# Mutating an antibody Fv against a DUF1840 protein

Our target was a DUF1840 domain-containing protein from Vibrionaceae.

Target sequence: MLITFHSKGSNDITMFGDIAQQLIHMMGFCETVPGAIREEDIAQALKNLKDDINKAKQENKQSGITADSTIEPNPLDADLDDDEFEPEISLSVRAMPLITLLESAVNEKSYVMWE

Starting Fv, with VH and VL each numbered sequentially: VH: EVQLVESGGGLVQPGGSLRLSCAASGFTDEPYYDNWVRQAPGKGLEWVGEIRERFRGYTTHYAESVKGRFTISRDDSKNSLYLQMNSLKTEDTAVYYCARQDLFHGPRSSGDVRKFPWGQGTTVTVSS VL: DIVMTQTPLSLSVTPGQPASISCKSSQSRLSSYLPYNFNWVLQKPGQSPQRLIYEASKRDSGVPDRFSGSGSGTDFTLKISRVEAEDVGVYYCMQSFRGYTFGQGTKLEIK

The two are predicted to dock like this:
Amino acid sequence: MLITFHSKGSNDITMFGDIAQQLIHMMGFCETVPGAIREEDIAQALKNLKDDINKAKQENKQSGITADSTIEPNPLDADLDDDEFEPEISLSVRAMPLITLLESAVNEKSYVMWE
Amino acid sequence: EVQLVESGGGLVQPGGSLRLSCAASGFTDEPYYDNWVRQAPGKGLEWVGEIRERFRGYTTHYAESVKGRFTISRDDSKNSLYLQMNSLKTEDTAVYYCARQDLFHGPRSSGDVRKFPWGQGTTVTVSS
Amino acid sequence: DIVMTQTPLSLSVTPGQPASISCKSSQSRLSSYLPYNFNWVLQKPGQSPQRLIYEASKRDSGVPDRFSGSGSGTDFTLKISRVEAEDVGVYYCMQSFRGYTFGQGTKLEIK
């Protein structure tokens, strides 16, 4: 099932519902769908999300685990290494469009909602 | 606090039309989804339809039993919700309630409680 | 479409005794979303419906602690630890994920 995030002045961001609920949880809010975050809470939600994403990346890097899926598909990399690598889409990569939407919401003084 | 009051119910013949209103007090700038719910005499609750907030263009969805005959609209300048009922049938006889779903959450640590107010209902009787 | 099935449809309870109402959803694919959007609603005689429980287990403001909700996935339960005379009415389970879907209702009466 797909969940879409909306904010004034931003394009909509759509993702799988399980990923969306995970990111909402990382923002510090209840995963209820539909839902919304008031404009005065967006900055803290954004900080919480960024902190959790960065913490997970640092922990995987320090442990030396290559299961971290933060490596994005790159058109240049896909052209050069197509048969040798099948990159996974990481949670941090999936989170970037939502992070951009939240940053815009802070600047626009907009609430964010999802459905 | 938000209060909802329905009006416009009455007696109407099959094939007729009727417009219900739901006046809200205490409404602020918060996003709400508004709903109509009905209850036939001696029966349970039945969802009629919803209308979403202005930010999402007031999109509407309807129960299959009323689709094409009923239209939900909203006028935020009057803090009011409407149900236009056309081509009425005897099975549309019911008490009609409006209900509002608050979408905002506080942080999980705040213990914030989402509000879900209902109106008192208005009676529609469709009879020959 | 979502179907919400309540059991029992009617209860007659002596004051002070417990009561339990079950509700099942027909849609297993909604199991990760439904608990967050699962509600219990009470309609007392002559009154409009009122929410008792939201998010499957959370009591609404002013709801006595003798009411408790539980469940996950597609199976949910409302319990009243000690029924009181003011608890008379019809109890509906309700999902609010996309539109509203109600169970058939459970009429609670005092014996």

Every structure and binding outcome here was predicted by computation, and none came from an assay.

## Round 1: VL Y36N

We began in CDR-L1, where VL Y36N left predicted binding about the same. The tyrosine had rested against target C30, E31 and T32, while the smaller asparagine kept only T32. The ring's extra reach seemed dispensable, and the starting design remained the current lead.

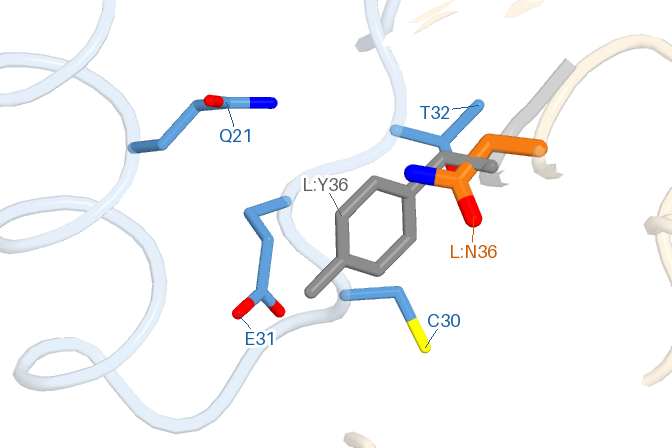
VL Y36N near target C30, E31 and T32, with the old side chain gray, the new one orange and target residues blue. Each close-up shows one of several predicted models, with close polar atoms joined by dashes; a bond that most other predictions lack is treated as absent in the text.

## Round 2: VH F55H/F104Y

The predicted effect of VH F55H/F104Y was neutral. In CDR-H2, histidine held on to target H6 and K8 but let go of S7, Y111 and M113. In CDR-H3, tyrosine preserved the phenylalanine's contacts. Gains elsewhere, including a salt bridge from VH D29 to target R38, may have offset the loss.

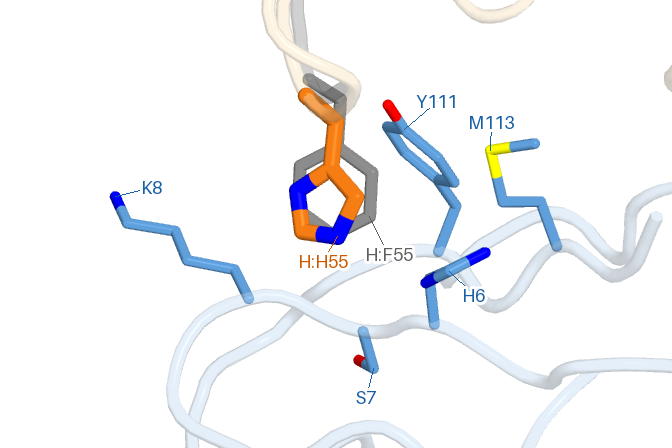
VH F55H beside target H6, K8, Y111 and M113.

## Round 3: VL S32T

Back in CDR-L1, VL S32T made no real difference to the modelled interaction. Serine had only grazed target Q21, and threonine found no lasting partner, so there was probably little to lose.

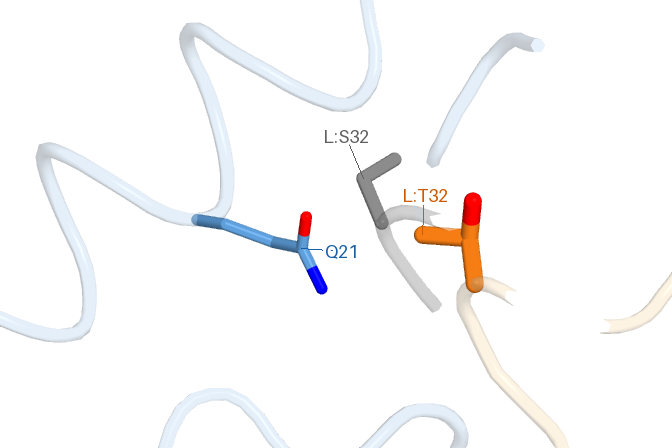
VL S32T with target Q21.

## Round 4: VH P107Y

With VH P107Y, in CDR-H3, predicted binding held level. Proline had touched target F29 and D41. Tyrosine added G28 and Q44, plus hydrogen bonds to the backbone of D41 and A45. Notice that the larger footprint was not enough to displace the current lead.

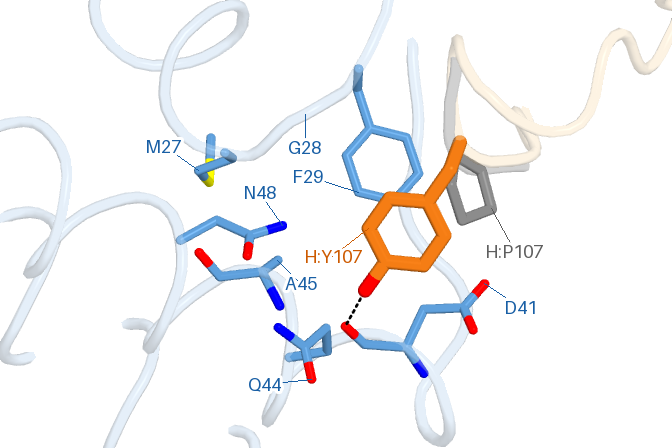
VH P107Y among target G28, F29, D41, Q44 and A45.

## Round 5: VH P107F

VH P107F gave a better predicted binder and became the current lead. Phenylalanine extended the proline's footprint to target G28, Q44 and A45, spanning a loop and a helix. Why did tyrosine not do as well? One possibility is that burying its hydroxyl cost more in lost hydration than its hydrogen bonds repaid, whereas phenylalanine covered the site without that cost.

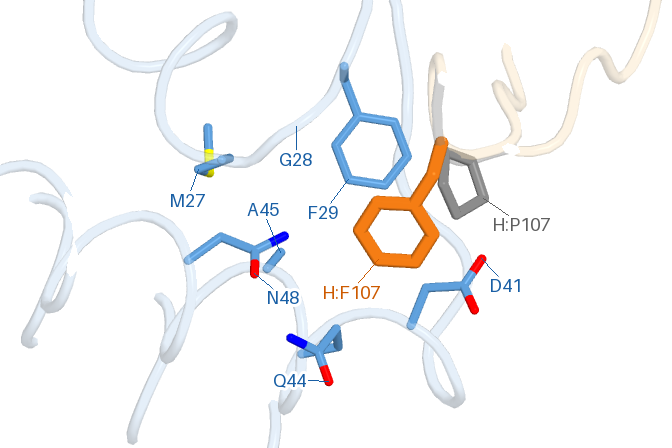
VH P107F among target G28, F29, D41, Q44 and A45.

## Round 6: VH F55P/R56A

The CDR-H2 pair VH F55P/R56A roughly matched the current lead in predicted binding. Proline touched target H6, S7, K8, Y111 and M113, where the current lead's phenylalanine touched only Y111. Alanine gave up the arginine's salt bridge to target E115, but VH R54 formed one instead, which may have masked the loss.

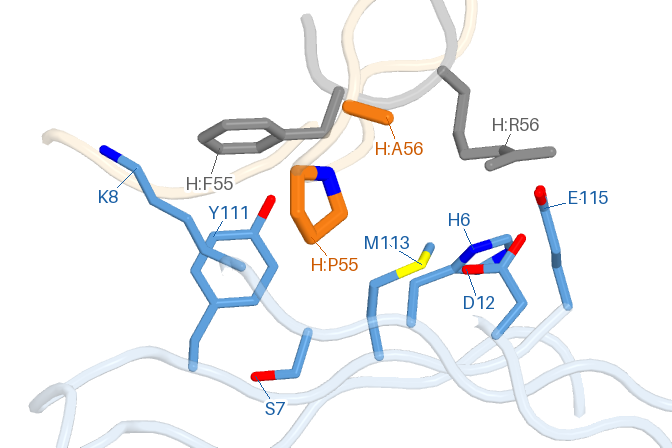
VH F55P/R56A facing target H6, Y111, M113 and E115.

## Round 7: VH P31H/R108F

VH P31H/R108F left the modelled interaction essentially unchanged. In CDR-H1, histidine hydrogen-bonded to target Y111. In CDR-H3, phenylalanine lost the arginine's hydrogen bonds to target H25 and F29, yet still lay against both and kept the backbone bond to G28. Bulk may have substituted for polar chemistry there.

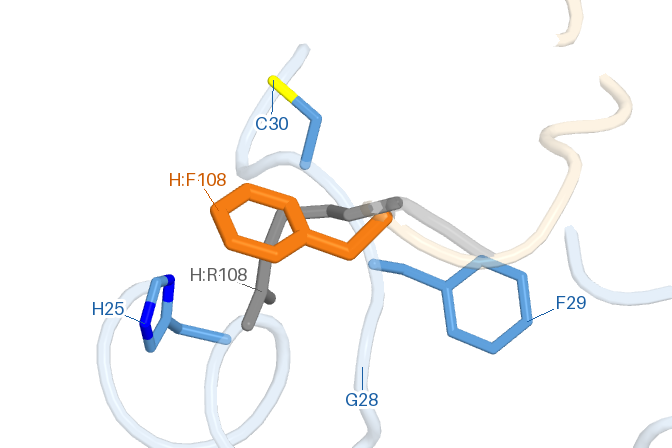
VH R108F beside target H25, G28, F29 and C30.

## Round 8: VL S32Y/F97L

Predicted binding was neither stronger nor weaker with VL S32Y/F97L. Tyrosine reached target M1 and hydrogen-bonded to Q21, which serine had only brushed. In CDR-L3, phenylalanine had leaned on target M1 and V33, while leucine scarcely reached V33. A gain and a loss may have cancelled, or both may have mattered little.

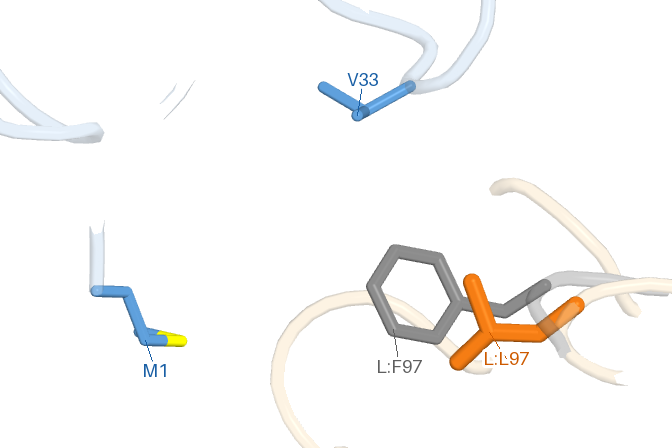
VL F97L near target M1 and V33.

## Round 9: VL F97V

On its own, VL F97V made a poorer predicted binder and was discarded. The short, branched valine held neither target M1 nor V33, and VH H105 lost its contact with target T32. Losing that hydrophobic packing may have contributed, but the change elsewhere left the cause open.

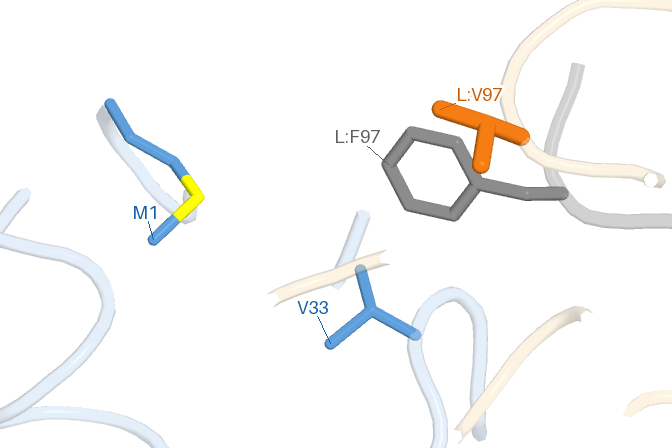
VL F97V near target M1 and V33.

## Round 10: VH R108G/VL Y36S

With VH R108G/VL Y36S, the modelled interaction got weaker. Glycine lost everything the arginine had made with target H25, G28, F29 and C30, and neighbouring VH F107 slipped off G28. Serine kept target T32 but dropped E31. Since a smaller residue at VL 36 was tolerated in round 1, the flexible glycine was the likelier cause, although it was never tested alone.

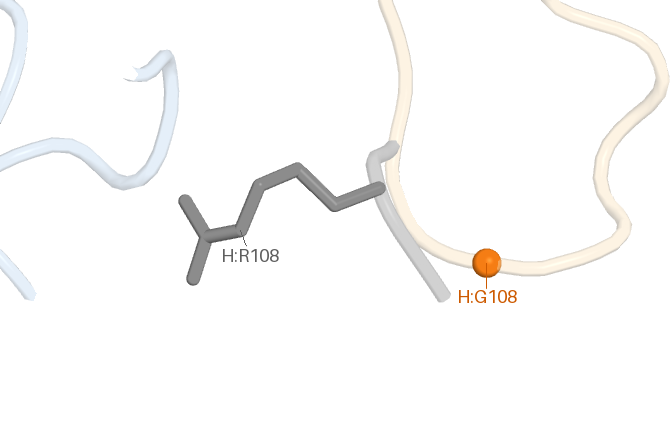
VH R108G, with the old binder laid onto the new pose and no target residue close enough to draw.

## Round 11: VH E30D/VL E55D

Shortening two acidic side chains, VH E30D/VL E55D, had a negligible predicted effect. The CDR-H1 residue lost only a glancing touch on target Y111, and the CDR-L2 aspartate preserved the hydrogen bond to target T32. Either carboxylate could apparently reach it.

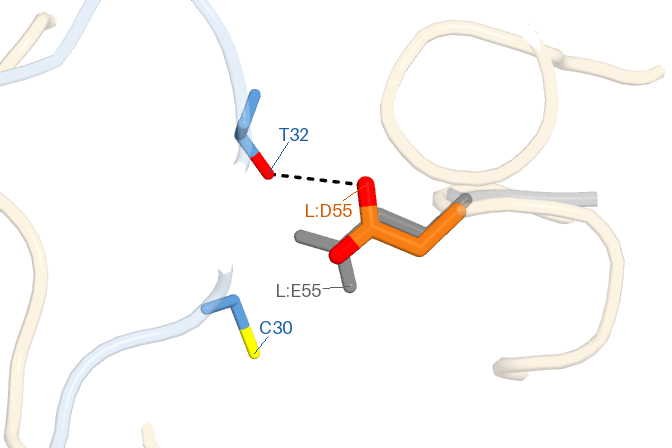
VL E55D beside target C30 and T32.

## Round 12: VL F97Q

VL F97Q came out level with the current lead in predicted binding. Like valine, glutamine abandoned target M1 and V33. So the missing ring alone could not account for round 9, and the contacts did not clearly explain the difference.

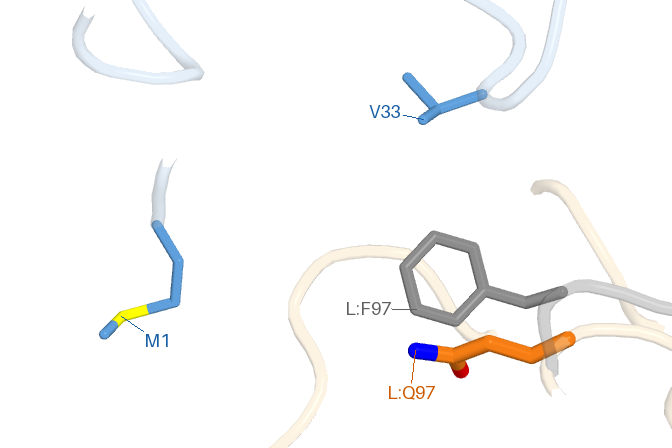
VL F97Q near target M1 and V33.

## Round 13: VH E53M/L103M

Predicted binding hardly moved with VH E53M/L103M, and neither did the contacts. In CDR-H2, methionine lay against target M113 as glutamate had. In CDR-H3, it kept the leucine's contacts with target P34 and G35, along with the backbone hydrogen bond to A36, which needed no side-chain atoms.

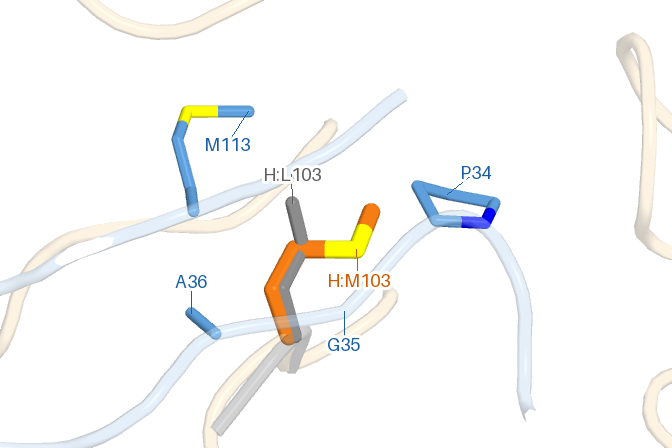
VH L103M alongside target P34, G35, A36 and M113.

## Round 14: VH Y33M/L103I

For VH Y33M/L103I the predicted effect was positive, and both mutations joined VH P107F in the current lead. In CDR-H1, methionine stayed on target P34 while giving up the tyrosine's hydrogen bond to E115. Isoleucine shifted the packing from target P34 and G35 to G35 and A36, keeping the backbone bond. Elsewhere, VH E30 gained a salt bridge to target R38.

Beta-branched residues favor an extended backbone, so isoleucine may have suited pairing with this target strand. Still, the mutations came together, and neither could take the credit alone.

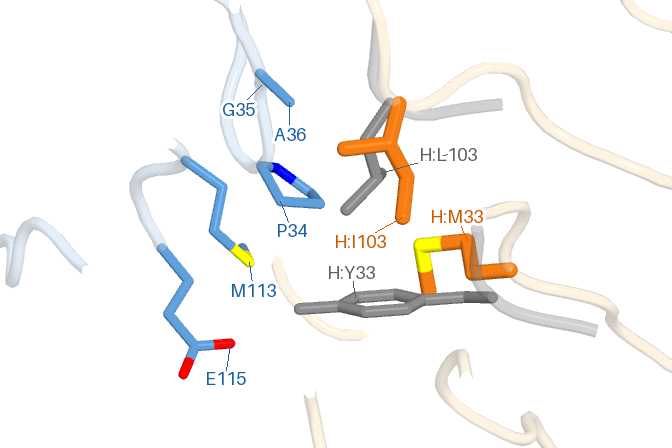
VH Y33M/L103I with target P34, G35, A36 and E115.

## Round 15: VH F55L

VH F55L made predicted binding far weaker. Leucine retained target H6, S7 and Y111 but lost M113, as did VH R56, and the salt bridge from VH E30 to target R38 disappeared. The branched side chain may have fitted this surface less well than a flat ring, unsettling other contacts.

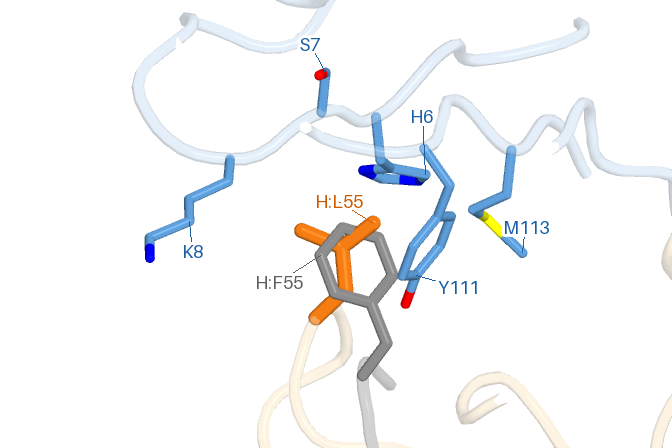
VH F55L facing target H6, S7, Y111 and M113.

## Round 16: VH R52L/F55L

VH R52L/F55L was a far poorer predicted binder than the current lead. Removing the CDR-H2 arginine broke its salt bridge to target E115. This time VH L55 kept all the phenylalanine's partners, including target M113, so losing that contact could not explain both results. Because F55L alone was already so costly, the arginine's own contribution remained uncertain.

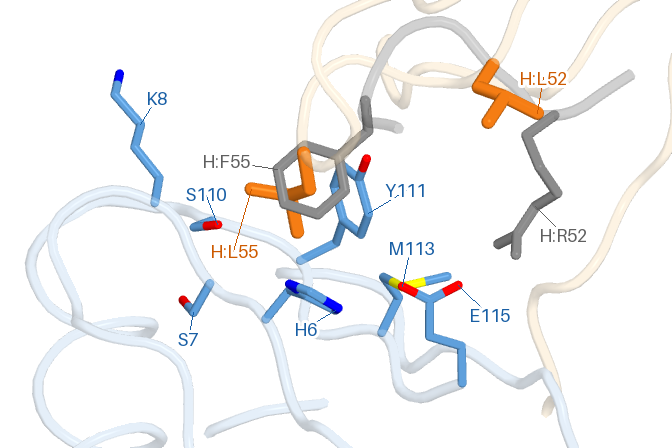
VH R52L/F55L facing target H6, Y111, M113 and E115.

## What the predictions favored

The best design came from round 14 and carried VH Y33M/L103I/P107F, with VL unchanged. It was a far better predicted binder than the start, and its interface was modelled with confidence.

Final sequence: VH: EVQLVESGGGLVQPGGSLRLSCAASGFTDEPYMDNWVRQAPGKGLEWVGEIRERFRGYTTHYAESVKGRFTISRDDSKNSLYLQMNSLKTEDTAVYYCARQDIFHGFRSSGDVRKFPWGQGTTVTVSS VL: DIVMTQTPLSLSVTPGQPASISCKSSQSRLSSYLPYNFNWVLQKPGQSPQRLIYEASKRDSGVPDRFSGSGSGTDFTLKISRVEAEDVGVYYCMQSFRGYTFGQGTKLEIK

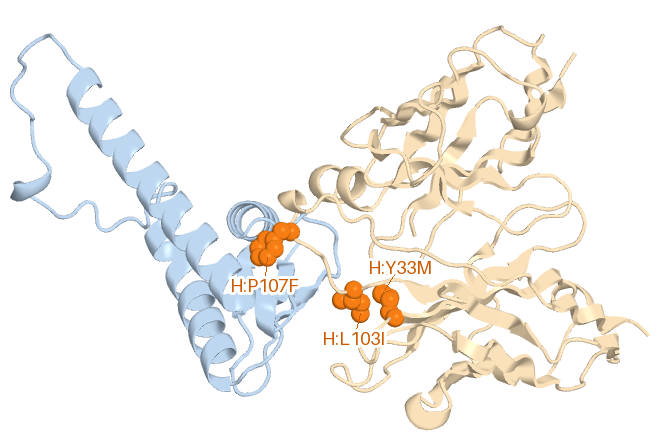
The whole final complex, with the target pale blue, the binder pale orange and side chains that differ from the start as orange spheres.

So what did this target want? The predictions favored a CDR-H3 paired with the backbone of target A36 through VH I103 and H105. They favored phenylalanine over proline or tyrosine at VH 107, between target F29 and the helix bearing D41 to A45. Isoleucine at VH 103 and methionine at VH 33 were favored as a hydrophobic pair. VH 108 appeared to need a side chain large enough to reach target H25 and F29.

In CDR-H2, the best model had VH F55 against target H6, Y111 and M113, with VH R52 and R56 supplying positive charge near target E115. Histidine and proline at VH 55 were tolerated, though only tested in earlier leads alongside other mutations. VL covered the region around target M1 and T32 and accepted most mutations without predicted gain.

The predictions argued most strongly against leucine at VH 55, and also against valine at VL 97 and glycine at VH 108 combined with serine at VL 36.